Researcher: The target is a Myb-like domain-containing protein from rosids, possibly just one domain of it. Our nanobody sits on a mostly helical surface with adjoining loops.

Target sequence: MARGRSMRAPRMRWTSSLHAQFVHAVELLGGHERATPKSVLELMDVKDLTLAHVKSHLQMFRAHKTTEKPAASPGN

Starting nanobody: QVQLQESGGGLVQPGGSLRLSCAASGSDISGSYVGWYRQAPGKQREPVAISTARGKTGYAEPVKGRFTISRDNAQNKVYLQMNSLKPEDTAVYYCWLDRLERDEYSWGQGTQVTVSS

The predicted pose of the binder on its target:
Amino acid sequence: MARGRSMRAPRMRWTSSLHAQFVHAVELLGGHERATPKSVLELMDVKDLTLAHVKSHLQMFRAHKTTEKPAASPGN
Amino acid sequence: QVQLQESGGGLVQPGGSLRLSCAASGSDISGSYVGWYRQAPGKQREPVAISTARGKTGYAEPVKGRFTISRDNAQNKVYLQMNSLKPEDTAVYYCWLDRLERDEYSWGQGTQVTVSS
Repeated sequence: MARGRSMRAPRMRWTSSLHAQFVHAVELLGGHERATPKSVLELMDVKDLTLAHVKSHLQMFRAHKTTEKPAASPGN
Repeated sequence: QVQLQESGGGLVQPGGSLRLSCAASGSDISGSYVGWYRQAPGKQREPVAISTARGKTGYAEPVKGRFTISRDNAQNKVYLQMNSLKPEDTAVYYCWLDRLERDEYSWGQGTQVTVSS
């Protein structure tokens, strides 16, 4: 049996600080349209965070983009 | 709980350099994510640079090749070396620190950088 595929990784809890780190990485990479899941994952450099975790979160973030104000507090 | 204080801002001519410092107190910055944001008059706050707990760095496109983030874990400080400064770099610069394992993050009070002839 293949060593558990990435979709079997432990469920990721997107705490406020983890989400803030994600937003910082996305913004640093030029925003959600330019950032890729791989580039965000590499820049976040968080132990046990997987490509699947980031891909899902980025998809969710993109879907909500029109409801967020630009330049939200840096710490959110 | 960590407190952050920026310093090193000031008035500089285009093409000049400044080194910003961010002193952390109340906790060790080792193992934390740290970085810099800036906010120019009439503009939204934007990221500048990040340093991960494991030593990876990243930069916003407008500052690549000109700015360098670094840290000194022993002195509990984060730095931003800014070279080849342009008027567009005029802003208040904030350091920030994020401790993922504690679900905590902190911002400094900011330091003004003005690039003008």

Modeller: All structures and binding effects here come from computation, not measurement. Numbering is sequential along each chain, not by an antibody scheme. Each variant mutates the nanobody and is compared with the parent, the best design so far. The residues it contacts are the target's, running from Thr15 to Leu28 and from Glu42 to Val46.

Researcher: What about arginine in place of Lys56, with isoleucine in place of Tyr105? Lys56 in CDR2 hydrogen-bonds to the Glu42 backbone, and Tyr105 in CDR3 rests on Ser17.

Modeller: Predicted binding is about the same, so the parent stays. Arginine keeps the bond and adds packing against Glu42 and Asp45, while isoleucine still meets Ser17. Both apparently cover the old roles.

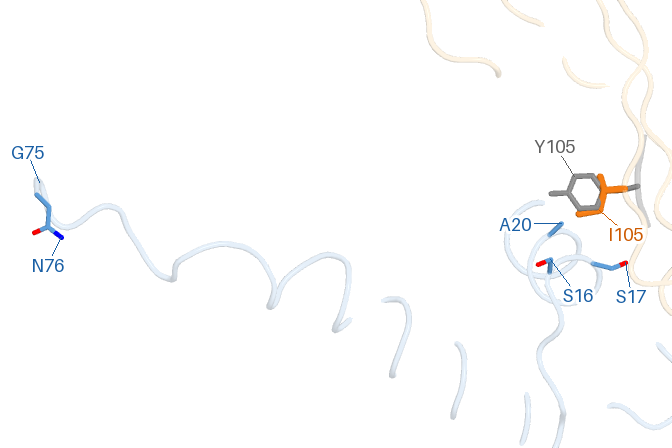
Isoleucine in place of Tyr105 near target Ser16, Ser17 and Ala20, with the old side chain gray, the new one orange and the target blue. These views use one predicted model apiece and draw its polar contacts as dashes; the text follows the consensus of the predictions, so the two can differ.

Researcher: And histidine in place of Tyr59, which grazes Leu28 from CDR2, with tryptophan in place of Tyr105?

Modeller: The prediction is level, and neither is kept. Histidine also grazes Leu28, and tryptophan only brushes Ser16 and Ser17. Both positions seem peripheral in this parent.

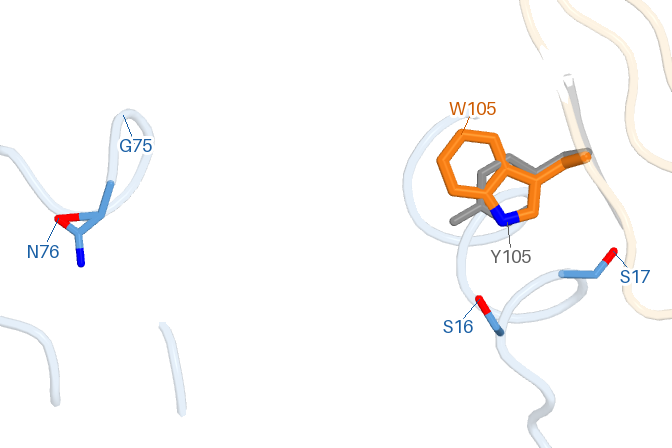
Tryptophan in place of Tyr105, with target Ser16 and Ser17.

Researcher: Leu100 in CDR3 packs against Ser17, Leu18 and Val46. What of serine in place of Leu100, plus leucine in place of Tyr105?

Modeller: That is computed to be unfavorable. Serine trades the packing for a hydrogen bond to Gln21, and Leu105 hardly reaches Ala20. Lost hydrophobic contact at 100 is the likelier cause, though the mutations come together.

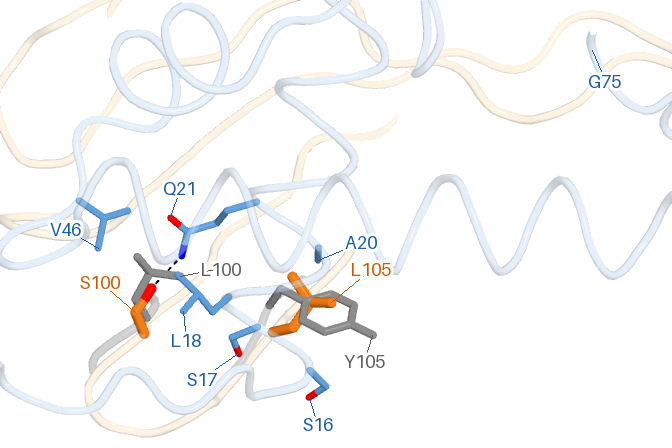
Serine in place of Leu100 and leucine in place of Tyr105, with target Ser17, Leu18, Ala20, Gln21 and Val46.

Researcher: Take arginine in place of Leu100 and asparagine in place of Asp103. That CDR3 aspartate touches Thr15 and bonds to the backbone of Ser16 and Ser17.

Modeller: The variant comes out behind in the prediction. Arginine packs only against Ser17, and asparagine bonds only to Ser16. A charged side chain probably suits the nonpolar Leu18 and Val46 poorly.

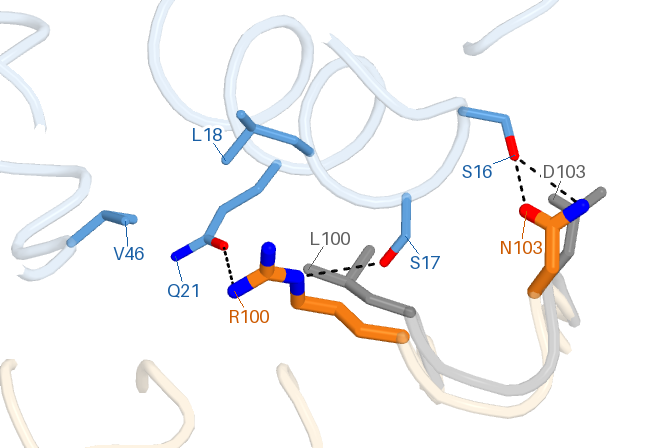
Arginine in place of Leu100 and asparagine in place of Asp103, with target Ser16, Ser17, Leu18 and Val46.

Researcher: Thr52 in CDR2 lies against Asp45 and hydrogen-bonds to it. How does aspartate in place of Thr52 fare?

Modeller: Predicted binding is much weaker, with no reliable placement on the target. Replacing a hydroxyl with a negative charge beside Asp45 plausibly turns a hydrogen bond into repulsion.

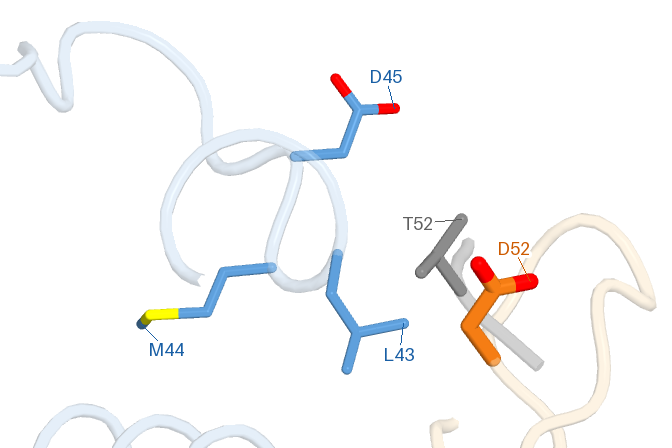
Aspartate in place of Thr52, with target Leu43, Met44 and Asp45.

Researcher: What about histidine in place of Asp98, which touches and bonds to Ser17 from CDR3, with lysine in place of Leu100?

Modeller: This is expected to reduce affinity. Histidine keeps a bond to Ser17, but lysine finds no lasting contact, and the nanobody's Tyr105 moves from Ser17 to His24. Again, the missing leucine packing may be responsible.

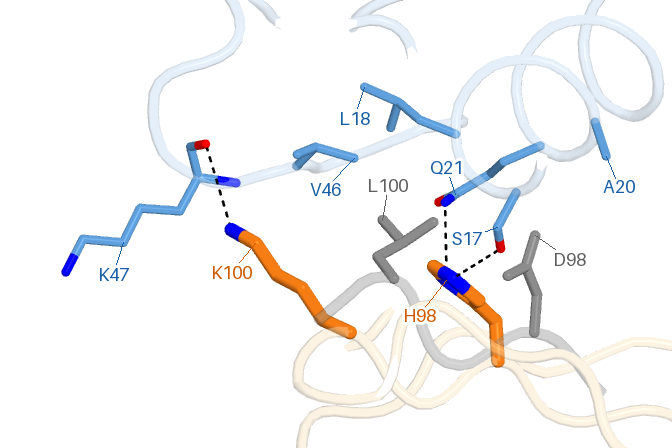
Histidine in place of Asp98 and lysine in place of Leu100, with target Ser17, Leu18, Gln21 and Val46.

Researcher: Consider lysine in place of Tyr33 and leucine in place of Gly58. Tyr33 in CDR1 packs against Gln21 and bonds to the backbone of Met44 and Asp45. Gly58 in CDR2 skims Leu28 and Leu43.

Modeller: It is far inferior by the score, and the nanobody shifts. Lysine meets Leu43 and Met44 without those bonds, leucine meets Glu42 and Leu43, and framework Tyr37 leaves target His24 for Leu28. Either the lost ring or the added bulk could be responsible.

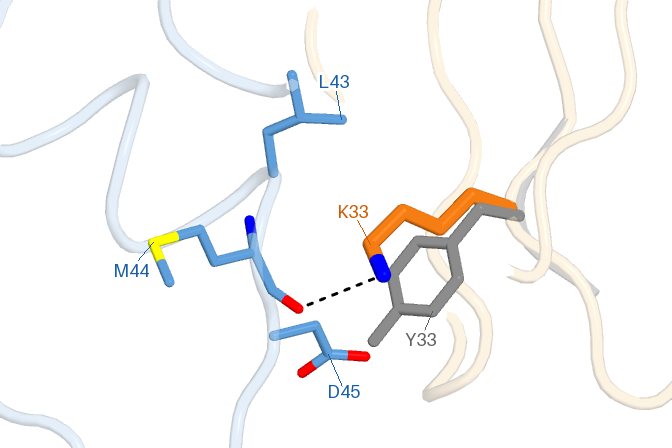
Lysine in place of Tyr33, with target Leu43, Met44 and Asp45.

Researcher: And aspartate in place of Gly58, with phenylalanine in place of Tyr105, our Ser17 contact?

Modeller: That is computed to be strongly unfavorable, and no dependable pose emerges. Position 105 has tolerated other changes, so I suspect a lack of room at 58 beside the target's leucines.

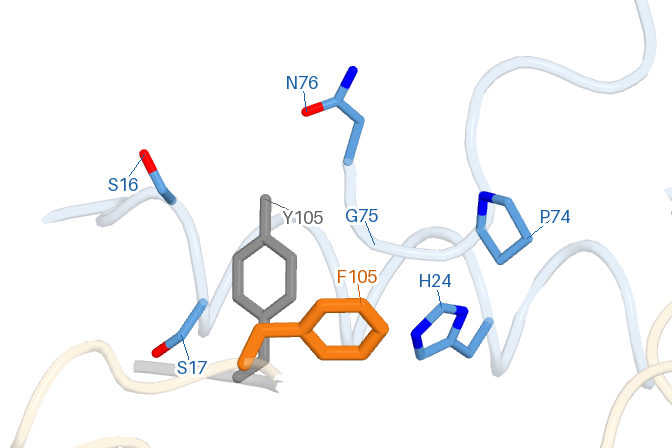
Phenylalanine in place of Tyr105, with target Ser16, Ser17 and His24.

Researcher: Ile50 in CDR2 packs against Leu28 and Leu43, while Glu104 in CDR3 grazes Ser17. What about valine in place of Ile50 and phenylalanine in place of Glu104?

Modeller: Predicted affinity is essentially unchanged, so the parent stands. Valine meets His24 and Leu28, probably preserving enough nonpolar contact, and phenylalanine stays marginal.

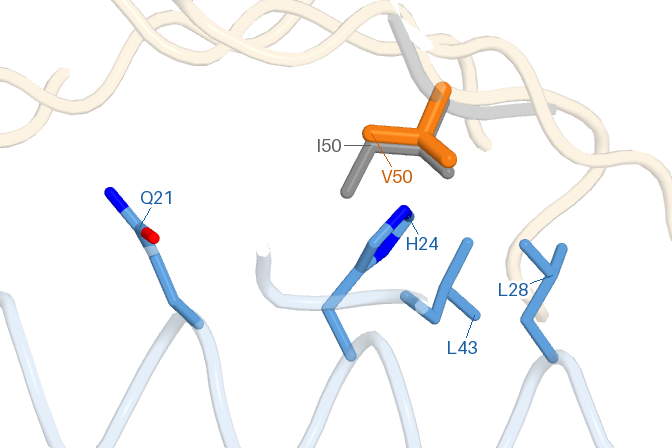
Valine in place of Ile50, with target His24, Leu28 and Leu43.

Researcher: Suppose we put isoleucine in place of Thr52 and leucine in place of Asp103, the partners of Asp45 and of the two serines.

Modeller: The variant falls far behind in the prediction, with a shifted pose. Both new side chains make only glancing contact, and the nanobody's Leu100 loses Ser17 and Leu18. Neither can hydrogen-bond, which likely matters at these polar spots.

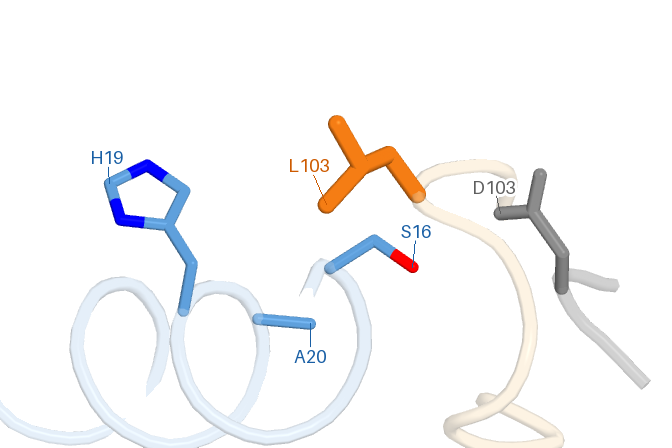
Leucine in place of Asp103, with target Ser16, His19 and Ala20.

Researcher: Arg54 in CDR2 packs against Asp45 and forms a salt bridge with it. What does histidine in place of Arg54 do?

Modeller: It is expected to enhance affinity, and this becomes the parent. Histidine still packs there and bonds to the Asp45 backbone. The nanobody's Asp98 gains a bond to Gln21, and its Tyr105 leaves Ser17 to bond to His24. A compact ring may fit the loop better, though the contacts don't settle why.

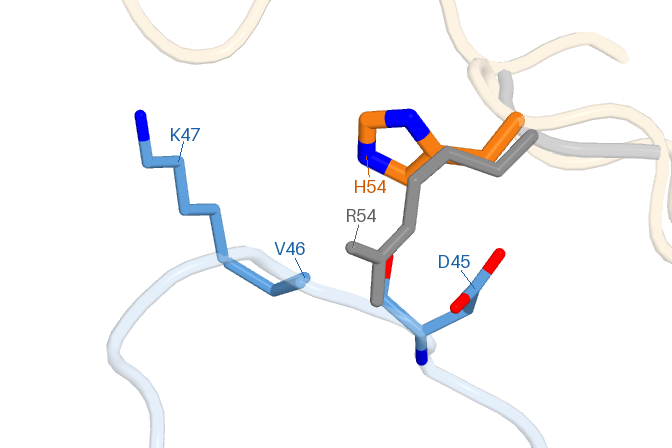
Histidine in place of Arg54, with target Asp45, Val46 and Lys47.

Researcher: Now leucine in place of Asp98 and asparagine in place of Asp103? Asp98 currently bonds to Ser17 and Gln21, and Asp103 to Ser16 and Ser17.

Modeller: Predicted binding is stronger, so both carry forward. Leucine packs against Ser17, Ala20 and Gln21, while asparagine maintains bonds to both serines. This helix face may prefer nonpolar cover to a partly buried charge, but either mutation could contribute.

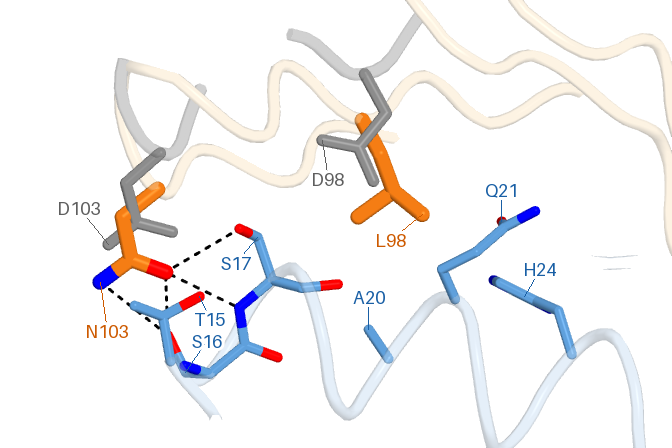
Leucine in place of Asp98 and asparagine in place of Asp103, with target Ser16, Ser17, Ala20 and Gln21.

Researcher: What about isoleucine in place of Leu100, still against Ser17, Leu18 and Val46, with proline in place of Glu104, which skims Ser17?

Modeller: This is inferior by the score. Both only brush Ser17, and the nanobody's Asn103 loses its bond to the Ser16 backbone. Isoleucine's shape may fit poorly, or proline may distort the loop.

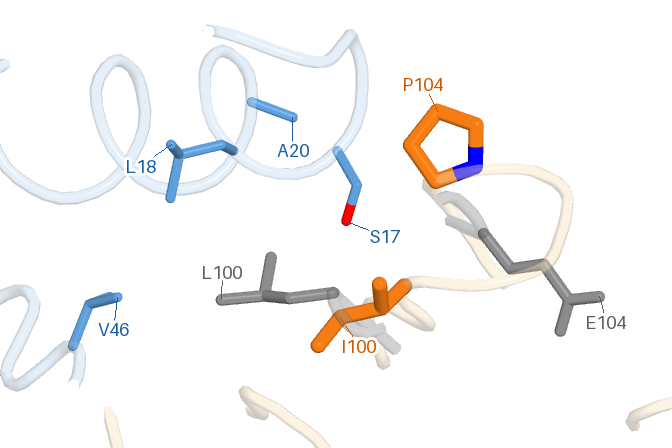
Isoleucine in place of Leu100 and proline in place of Glu104, with target Ser17, Leu18 and Val46.

Researcher: And isoleucine in place of both Tyr33 and Leu100? Tyr33 now touches Gln21, Asp45 and Val46 and bonds to the Asp45 backbone.

Modeller: Predicted binding is weaker. Ile33 retains only Gln21, Ile100 keeps Leu18 and Val46 but loses Ser17, and the nanobody's His54 loses its backbone bond. Hydrophobicity alone seems insufficient without the original reach and shape.

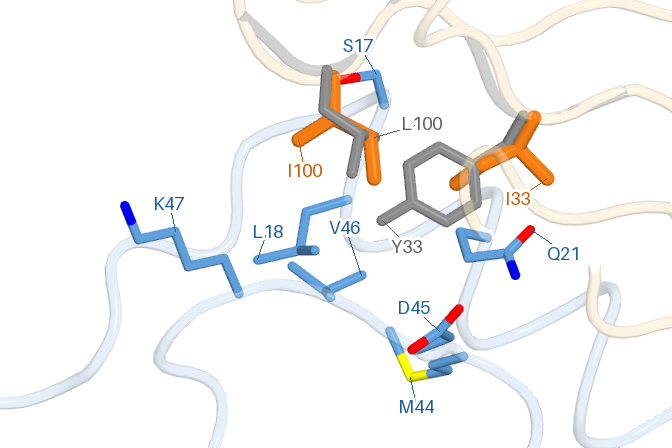
Isoleucine in place of Tyr33 and Leu100, with target Ser17, Leu18, Gln21, Asp45 and Val46.

Researcher: Leu98 covers Ser17, Ala20 and Gln21, and Asn103 bonds to both serines. What of isoleucine in place of Leu98 and aspartate in place of Asn103?

Modeller: The pair is computed to be favorable and becomes the parent. Isoleucine covers the same residues, the restored aspartate bonds only to Ser17, and the nanobody's Tyr33 moves to Leu43 and Met44. These contacts don't clearly explain the gain.

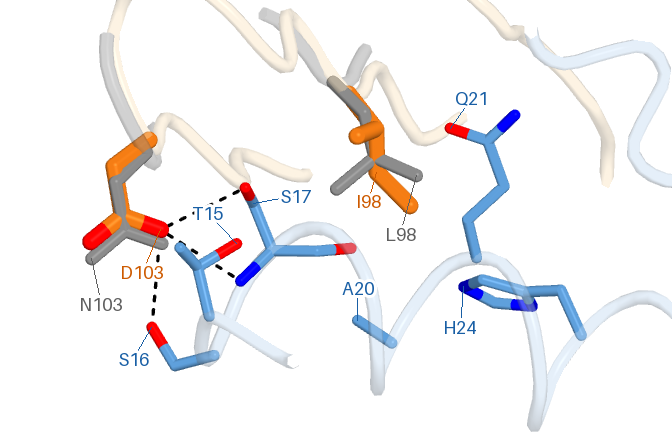
Isoleucine in place of Leu98 and aspartate in place of Asn103, with target Ser16, Ser17, Ala20 and Gln21.

Researcher: And tyrosine in place of Ile98, on that same patch?

Modeller: That is expected to reduce affinity sharply, and the model finds no trustworthy pose. The large ring probably cannot fit against the helix.

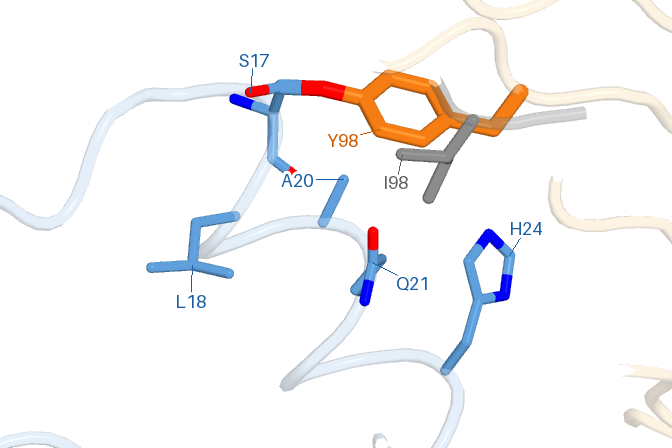
Tyrosine in place of Ile98, with target Ser17, Ala20, Gln21 and His24.

Researcher: Which design is best overall?

Modeller: The one with histidine in place of Arg54 and isoleucine in place of Asp98. It comes out far ahead of the start in the prediction, with a confidently modelled interface.

Final nanobody: QVQLQESGGGLVQPGGSLRLSCAASGSDISGSYVGWYRQAPGKQREPVAISTAHGKTGYAEPVKGRFTISRDNAQNKVYLQMNSLKPEDTAVYYCWLIRLERDEYSWGQGTQVTVSS

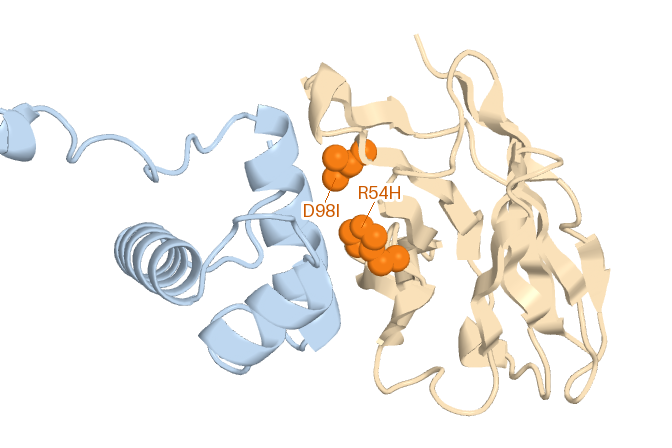
The final complex, with the target pale blue, the nanobody pale orange and the side chains that differ from the start as orange spheres.

Researcher: So what does this target want from a binder?

Modeller: The predictions favor aliphatic side chains in CDR3: isoleucine at 98 against Ser17, Ala20 and Gln21, and leucine at 100 against Leu18 and Val46. They favor hydrogen-bonding partners at polar spots, with Thr52 and His54 at target Asp45, and aspartate or asparagine at 103 by Ser17. The nanobody's Tyr33 spans Gln21 and the region around Leu43, while its Tyr37, Pro47, Ile50 and Trp96 cover target His24, Glu27 and Leu28.

They disfavor aspartate at 52 and tyrosine at 98. Replacing Tyr33, Gly58 or Leu100, or putting leucine at 103, also looks risky, though that evidence comes only from paired mutations.